How does a nanobody grip a surface that mixes greasy side chains with charged and polar ones? This site, on an alpha/beta fold hydrolase from Oscillatoriophycideae, spreads both kinds across helix and loop, so a binder must cover hydrocarbon without stranding polar groups away from water.

Target sequence: MHSTPLLLIHPIGVGLSRQFWHRFCSAWYQSGCTNPIYNPDLLGCGESEMPHIAYTPADWAAQLQHFLQTVIQKPVTLVVQGALLPVALELVQLQTQPNLIQKVALHNESMIEE

Starting nanobody (VHH): QVQLVESGGGVVQAGGSLRLSCAASGSDFSIFYVAWYRQAPGNVRRLVAAILLYNGRTNYEDSVRGRFTISRDNAENTVSLQMNSLKPEDTAIYYCNVKAYVRRTGDQYSSWGQGTQVTVSS

Modelled complex:
Amino acid sequence: MHSTPLLLIHPIGVGLSRQFWHRFCSAWYQSGCTNPIYNPDLLGCGESEMPHIAYTPADWAAQLQHFLQTVIQKPVTLVVQGALLPVALELVQLQTQPNLIQKVALHNESMIEE
Amino acid sequence: QVQLVESGGGVVQAGGSLRLSCAASGSDFSIFYVAWYRQAPGNVRRLVAAILLYNGRTNYEDSVRGRFTISRDNAENTVSLQMNSLKPEDTAIYYCNVKAYVRRTGDQYSSWGQGTQVTVSS
Repeated sequence: MHSTPLLLIHPIGVGLSRQFWHRFCSAWYQSGCTNPIYNPDLLGCGESEMPHIAYTPADWAAQLQHFLQTVIQKPVTLVVQGALLPVALELVQLQTQPNLIQKVALHNESMIEE
Repeated sequence: QVQLVESGGGVVQAGGSLRLSCAASGSDFSIFYVAWYRQAPGNVRRLVAAILLYNGRTNYEDSVRGRFTISRDNAENTVSLQMNSLKPEDTAIYYCNVKAYVRRTGDQYSSWGQGTQVTVSS
């Protein structure tokens, strides 16, 4: 039984959203893994889409910290698309006690086969 | 479900000030983002100011930067927009918008207030 949740951080760009992870999520469950997966849309993207504001990595990190603290409430493995590493690093710096980030895993587009 | 009540609108002379408030009520929600939008007659609804509630970071439309201040009052569970040096072009209906998670499920949603009129006369 696998209990460590995954928190996925999708890349930023025109039309990008939590849908970026669709194939990853499918492959993860097809491999028999049962970790809970959290895959929120970042501010300004997908269902979080907003009129033009210049969001920064710190803004997205703050969104994710609030999500960790109020929704997940347990340590996670972050799975982050490589271009969003600055967001993951900011989020790690926001941790207090208890630390809600157990591990950070980098994932790039070449690992997601079409 | 979160319910939003805006207040503080009204009529004011150019150069004057108003303070808008957005109060949230209800249960089973965690608000992470609050924004003020405005809509002038014949125009689309446009962002004015936003605040990320975890760390208080703010963003402003260029035309209001330095004149408007968005802030959080944790004791009152409200978000306010202090509007100084008002101009006739600030005349609009102002709407409070939030993004929140359902606490029990983590589902994300957006909610809007009904709007409050601000009229700035010459």

Every structure and every effect on binding here is computed, not measured. Each step makes one substitution in the current lead, the best binder so far.

## Step 1: Arg57

In the binder's CDR2 loop, Arg57 forms a salt bridge with target Asp59. What follows from changing arginine 57 to isoleucine?

Result: Predicted affinity is lower, and arginine stays. The variant cannot be placed reliably, but isoleucine has no charge to pair with aspartate, a likely cost.

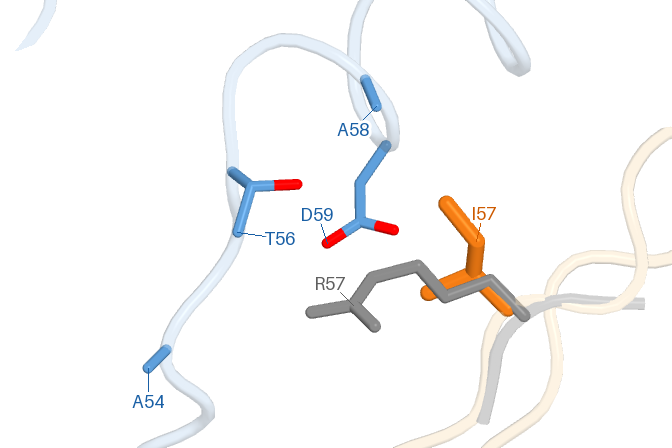
Arginine 57 (gray) to isoleucine (orange), overlaid on the earlier pose, with target Ala54 and Asp59 in blue. Only one of the repeated predictions is pictured each time, with dashes for its possible hydrogen bonds; a bond that most other predictions lack is treated as absent in the text.

## Step 2: Val102

Val102, in CDR3, has no consistent target contact. Does changing valine 102 to proline matter?

Result: The substitution is predicted to diminish binding and is dropped. No dependable pose emerges, though proline's rigid backbone may distort the loop.

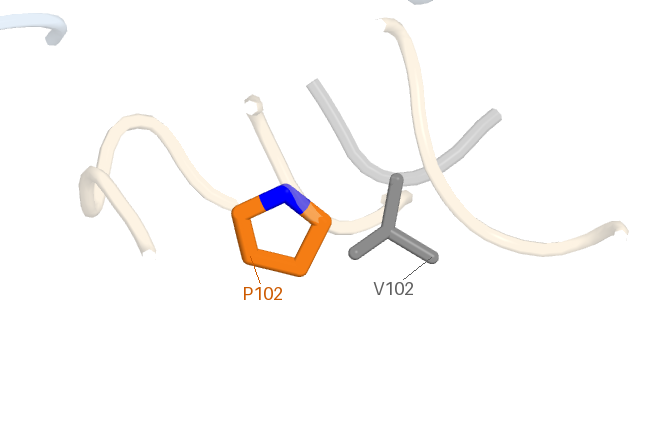
Valine 102 to proline, with no target residue near enough to draw.

## Step 3: Asn59

Asn59 of CDR2 rests against target Ile53. What happens on trimming asparagine 59 to alanine?

Result: Predicted affinity is lower, so the current lead stands. The variant's placement is uncertain, leaving the cause open.

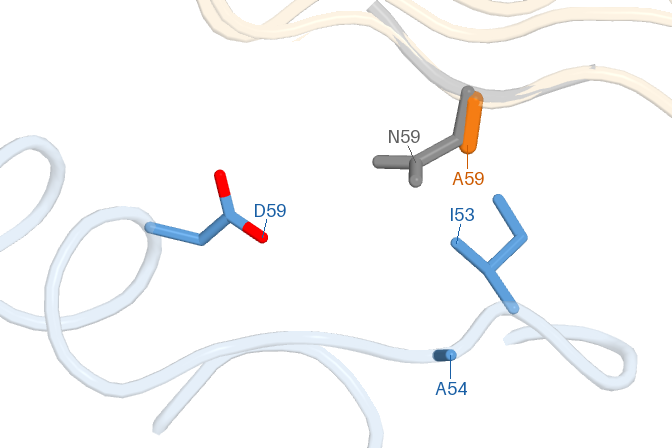
Asparagine 59 to alanine, overlaid on the earlier pose, near target Ile53 and Asp59.

## Step 4: Asn59

What about changing the same asparagine 59 to glycine, removing the side chain beside target Ile53 altogether?

Result: Predicted affinity is about the same, and asparagine stays. Again the pose is unreliable, but since glycine is tolerated, lost side-chain contact alone seems not to explain alanine's result.

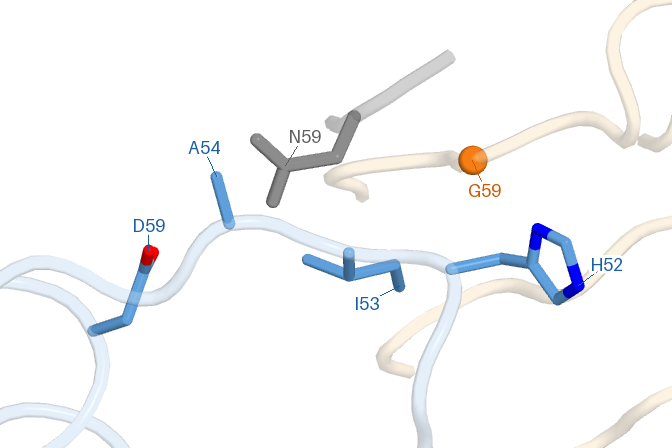
Asparagine 59 to glycine, near target His52, Ile53 and Ala54.

## Step 5: Phe32

In CDR1, Phe32 lies against target Leu43. How does changing phenylalanine 32 to histidine fare?

Result: Histidine is predicted to diminish binding and is set aside. Its contacts cannot be assigned with confidence, but a polar ring probably suits leucine less well.

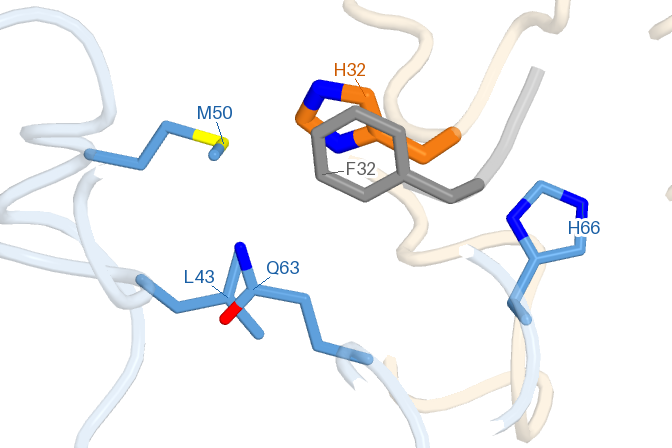
Phenylalanine 32 to histidine, near target Leu43 and Met50.

## Step 6: Tyr54

Tyr54 of CDR2 leans on the target's helical Ala62 and His66. What comes of changing tyrosine 54 to threonine?

Result: Predicted affinity is higher, and this becomes the current lead. Threonine keeps both contacts and adds target Gln63, while binder Asn55 reaches target Ala62 and binder Tyr101 reaches target His66. A smaller side chain may let the loops settle against the helix.

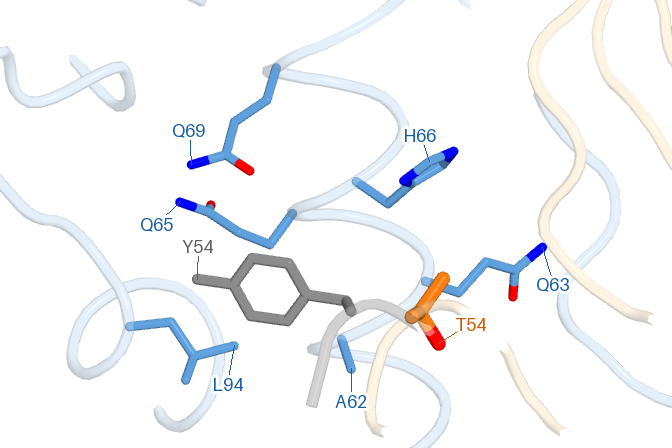
Tyrosine 54 to threonine, near target Ala62, Gln63 and His66.

## Step 7: Gln108

In CDR3, Gln108 touches target Asp41 and hydrogen-bonds to its backbone and to target Ser48. What does changing glutamine 108 to glutamate do?

Result: It is predicted to boost binding and is carried forward. The contacts do not explain why: in this model, glutamate loses those bonds and sits near the like charge of Asp41.

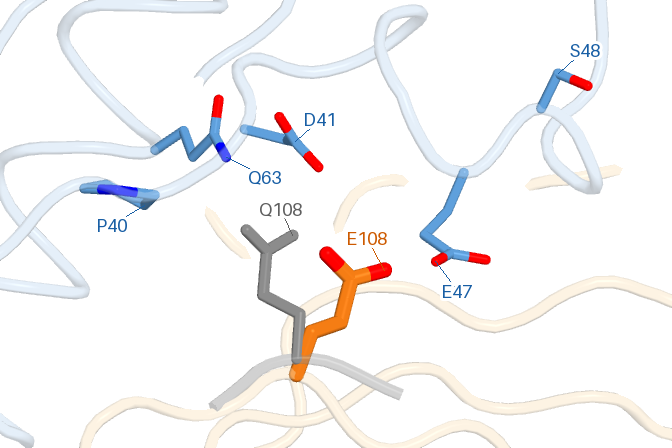
Glutamine 108 to glutamate, near target Asp41 and Ser48.

## Step 8: Tyr33

Tyr33 of CDR1 covers Met50 and Pro51 in a target loop. What is the effect of changing tyrosine 33 to isoleucine?

Result: Predicted affinity is far higher, and isoleucine joins the current lead. It retains only the Pro51 contact, and binder Leu52 leaves target Leu43. A compact hydrophobic group may fit this loop more comfortably, though the contacts alone do not account for so large a gain.

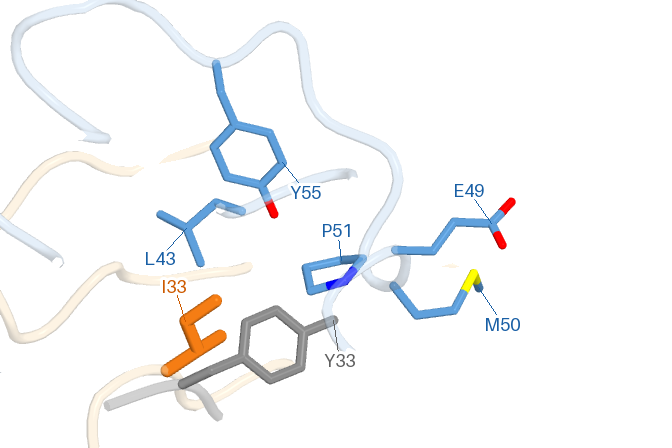
Tyrosine 33 to isoleucine, near target Leu43, Met50 and Pro51.

## Step 9: Tyr101

In CDR3, Tyr101 hydrogen-bonds to target Gln63 and nestles against target His66, Phe67 and Val71. How does the design respond to changing tyrosine 101 to arginine?

Result: This is predicted to diminish binding sharply, so tyrosine stays. Arginine hydrogen-bonds to His66 and still touches Phe67 and Val71, but the Gln63 bond disappears. Binder Ser30 and Phe32 also lose target Thr70 and Leu43, respectively. A flexible cation probably suits this hydrophobic patch poorly and unsettles CDR1.

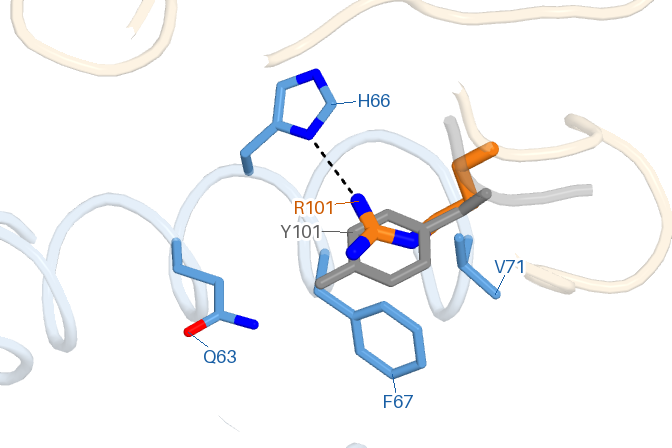
Tyrosine 101 to arginine, near target Gln63, His66, Phe67 and Val71.

## Step 10: Leu52

Leu52 of CDR2 now sits against target Tyr55 and Asp59. What results from changing leucine 52 to arginine?

Result: Predicted affinity is far lower, and leucine is retained. Arginine trades that packing for a salt bridge to Asp59. Meanwhile binder Ile33 loses target Pro51, and binder Arg57 loses its hydrogen bond to the backbone of target Ala54. The new ion pair apparently cannot repay the disruption around it.

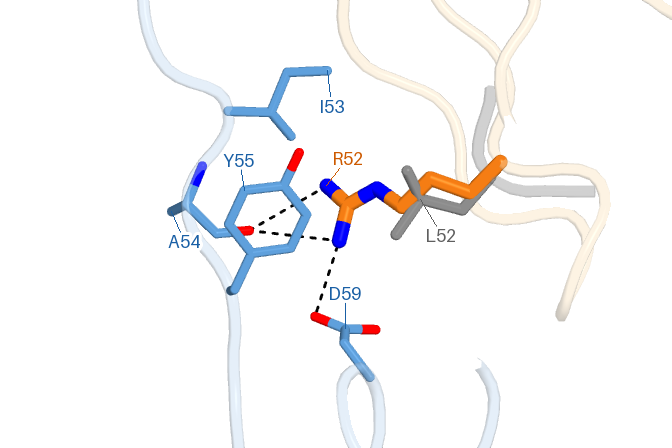
Leucine 52 to arginine, near target Ala54, Tyr55 and Asp59.

## Step 11: Asn55

In CDR2, Asn55 hydrogen-bonds to target Asp59 and touches target Ala62. What happens on changing asparagine 55 to glycine?

Result: Glycine is predicted to diminish binding and is not kept. It only grazes Ala62, and binder Lys99 parts from target Met50. The missing hydrogen bond and a looser loop are plausible causes.

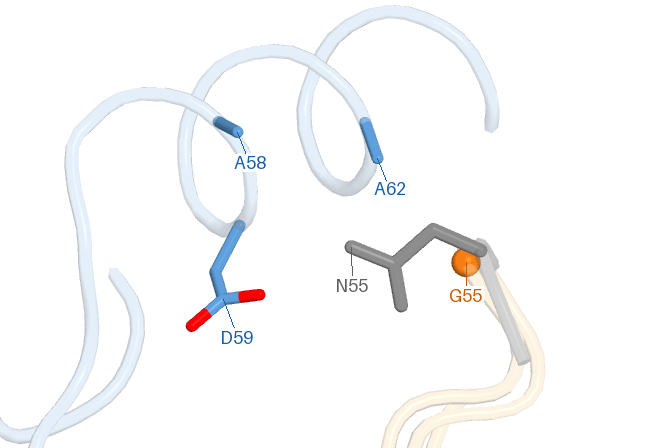
Asparagine 55 to glycine, near target Ala58, Asp59 and Ala62.

## Step 12: Tyr101

Binder Tyr101 offers a hydrogen bond to target Gln63 and a ring to target His66, Phe67 and Val71. Does changing tyrosine 101 to phenylalanine make a difference?

Result: Predicted affinity is lower, and the current lead holds. The ring touches all four residues, but the hydrogen bond is gone, as is binder Lys99's contact with target Met50. This suggests that the hydroxyl itself contributes.

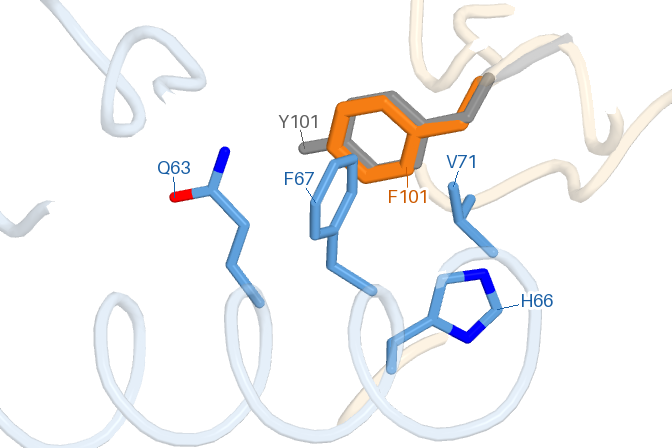
Tyrosine 101 to phenylalanine, near target Gln63, His66, Phe67 and Val71.

## Step 13: Thr105

Thr105 of CDR3 just brushes target Tyr38 and Val71. What does changing threonine 105 to glutamate bring?

Result: Predicted affinity is essentially unchanged, so threonine remains. Glutamate stays equally peripheral, which may be why it is tolerated. Elsewhere, hydrogen bonds involving backbone atoms form with target Tyr38, His66 and Thr70, and binder Ser30 packs less against Thr70, with no evident net effect.

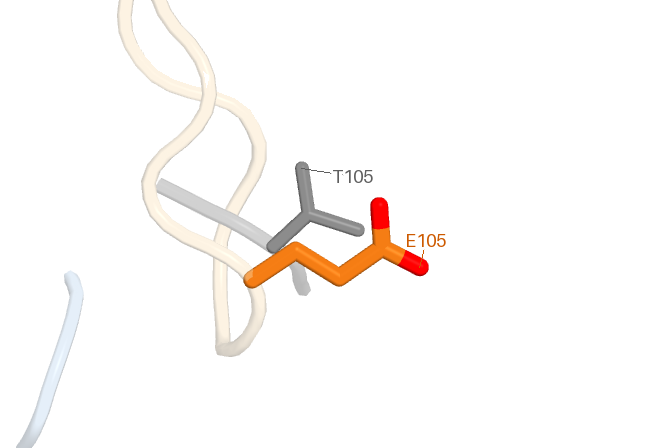
Threonine 105 to glutamate, with no target residue near enough to draw.

## Step 14: Arg57

Binder Arg57 pairs with target Asp59 and hydrogen-bonds to the backbone of target Ala54. What follows from changing arginine 57 to aspartate?

Result: The reversal is predicted to diminish binding greatly and is discarded. Aspartate lies close to Asp59, so repulsion likely replaces attraction. Binder Ile33 and Leu47 also slide from target Pro51 onto other hydrophobic residues.

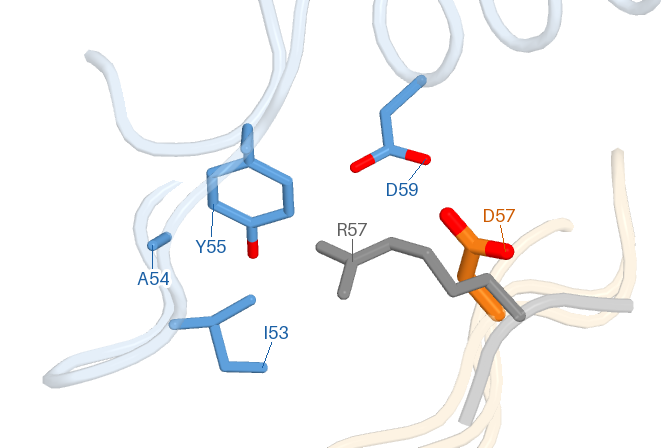
Arginine 57 to aspartate, near target Ala54 and Asp59.

## Step 15: Arg57

At the same position, facing target Ala54 and Asp59, how does changing arginine 57 to tyrosine compare with the current lead?

Result: Predicted affinity is lower, and arginine stays. Tyrosine rests on target Ile53 but makes neither the salt bridge nor the backbone bond. Like isoleucine, it seems to forfeit attraction without adding aspartate's repulsion.

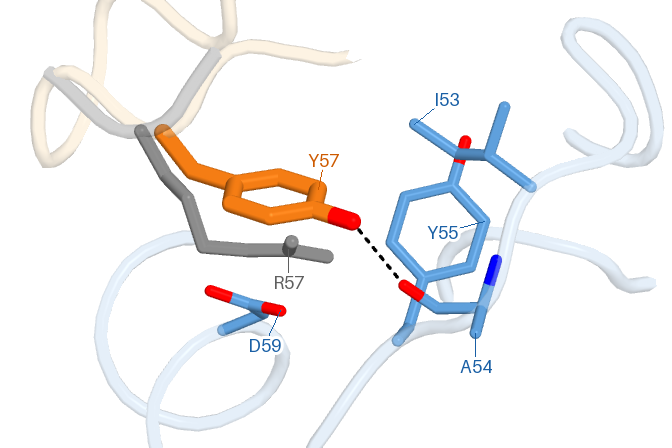
Arginine 57 to tyrosine, near target Ile53, Ala54 and Asp59.

## Step 16: Tyr101

Binder Tyr101 spans target Gln63, His66, Phe67 and Val71. What comes of changing tyrosine 101 to asparagine?

Result: Asparagine is predicted to diminish binding and is dropped. It reaches only Phe67, probably being too short to span the patch. New contacts with target Glu49, Met50 and Pro51 appear elsewhere, while binder Glu108 stops packing against target Ser48.

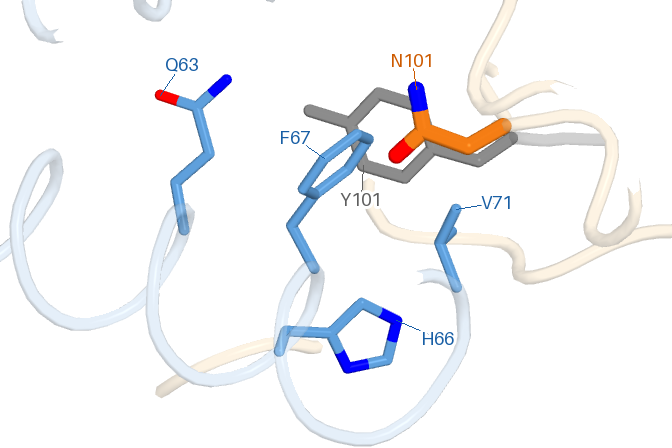
Tyrosine 101 to asparagine, near target Gln63, His66, Phe67 and Val71.

## What this target wants

The best design comes from step 8 and combines tyrosine 54 to threonine, glutamine 108 to glutamate and tyrosine 33 to isoleucine. Its predicted affinity is far higher than the starting nanobody's, and its interface is modelled with confidence.

Final sequence: QVQLVESGGGVVQAGGSLRLSCAASGSDFSIFIVAWYRQAPGNVRRLVAAILLTNGRTNYEDSVRGRFTISRDNAENTVSLQMNSLKPEDTAIYYCNVKAYVRRTGDEYSSWGQGTQVTVSS

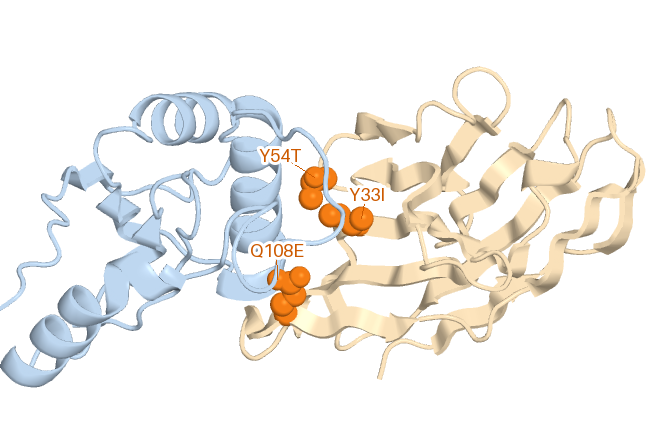
The final complex, with the target pale blue, the binder pale orange and the substituted side chains as orange spheres.

The predictions favor two anchors on the binder. One is tyrosine at 101, whose ring covers target His66, Phe67 and Val71 while its hydroxyl bonds to target Gln63. The other is the CDR2 cluster around target Asp59: a positive arginine at 57, a hydrogen-bonding asparagine at 55 and a hydrophobic leucine at 52.

Around these, they favor a nonpolar ring at binder position 32 against target Leu43, and smaller side chains in place of two tyrosines: isoleucine at 33 on target Pro51, and threonine at 54 against the helix. Glutamate is preferred at 108 and hydrogen-bonds to target Ser48 in the final model, although its advantage remains unexplained.

Above all, the predictions discourage aspartate at binder position 57 and arginine at 52 or 101. They also disfavor isoleucine or tyrosine at 57, loss of the ring or hydroxyl at 101, histidine at 32, glycine at 55, alanine at 59 and proline at 102.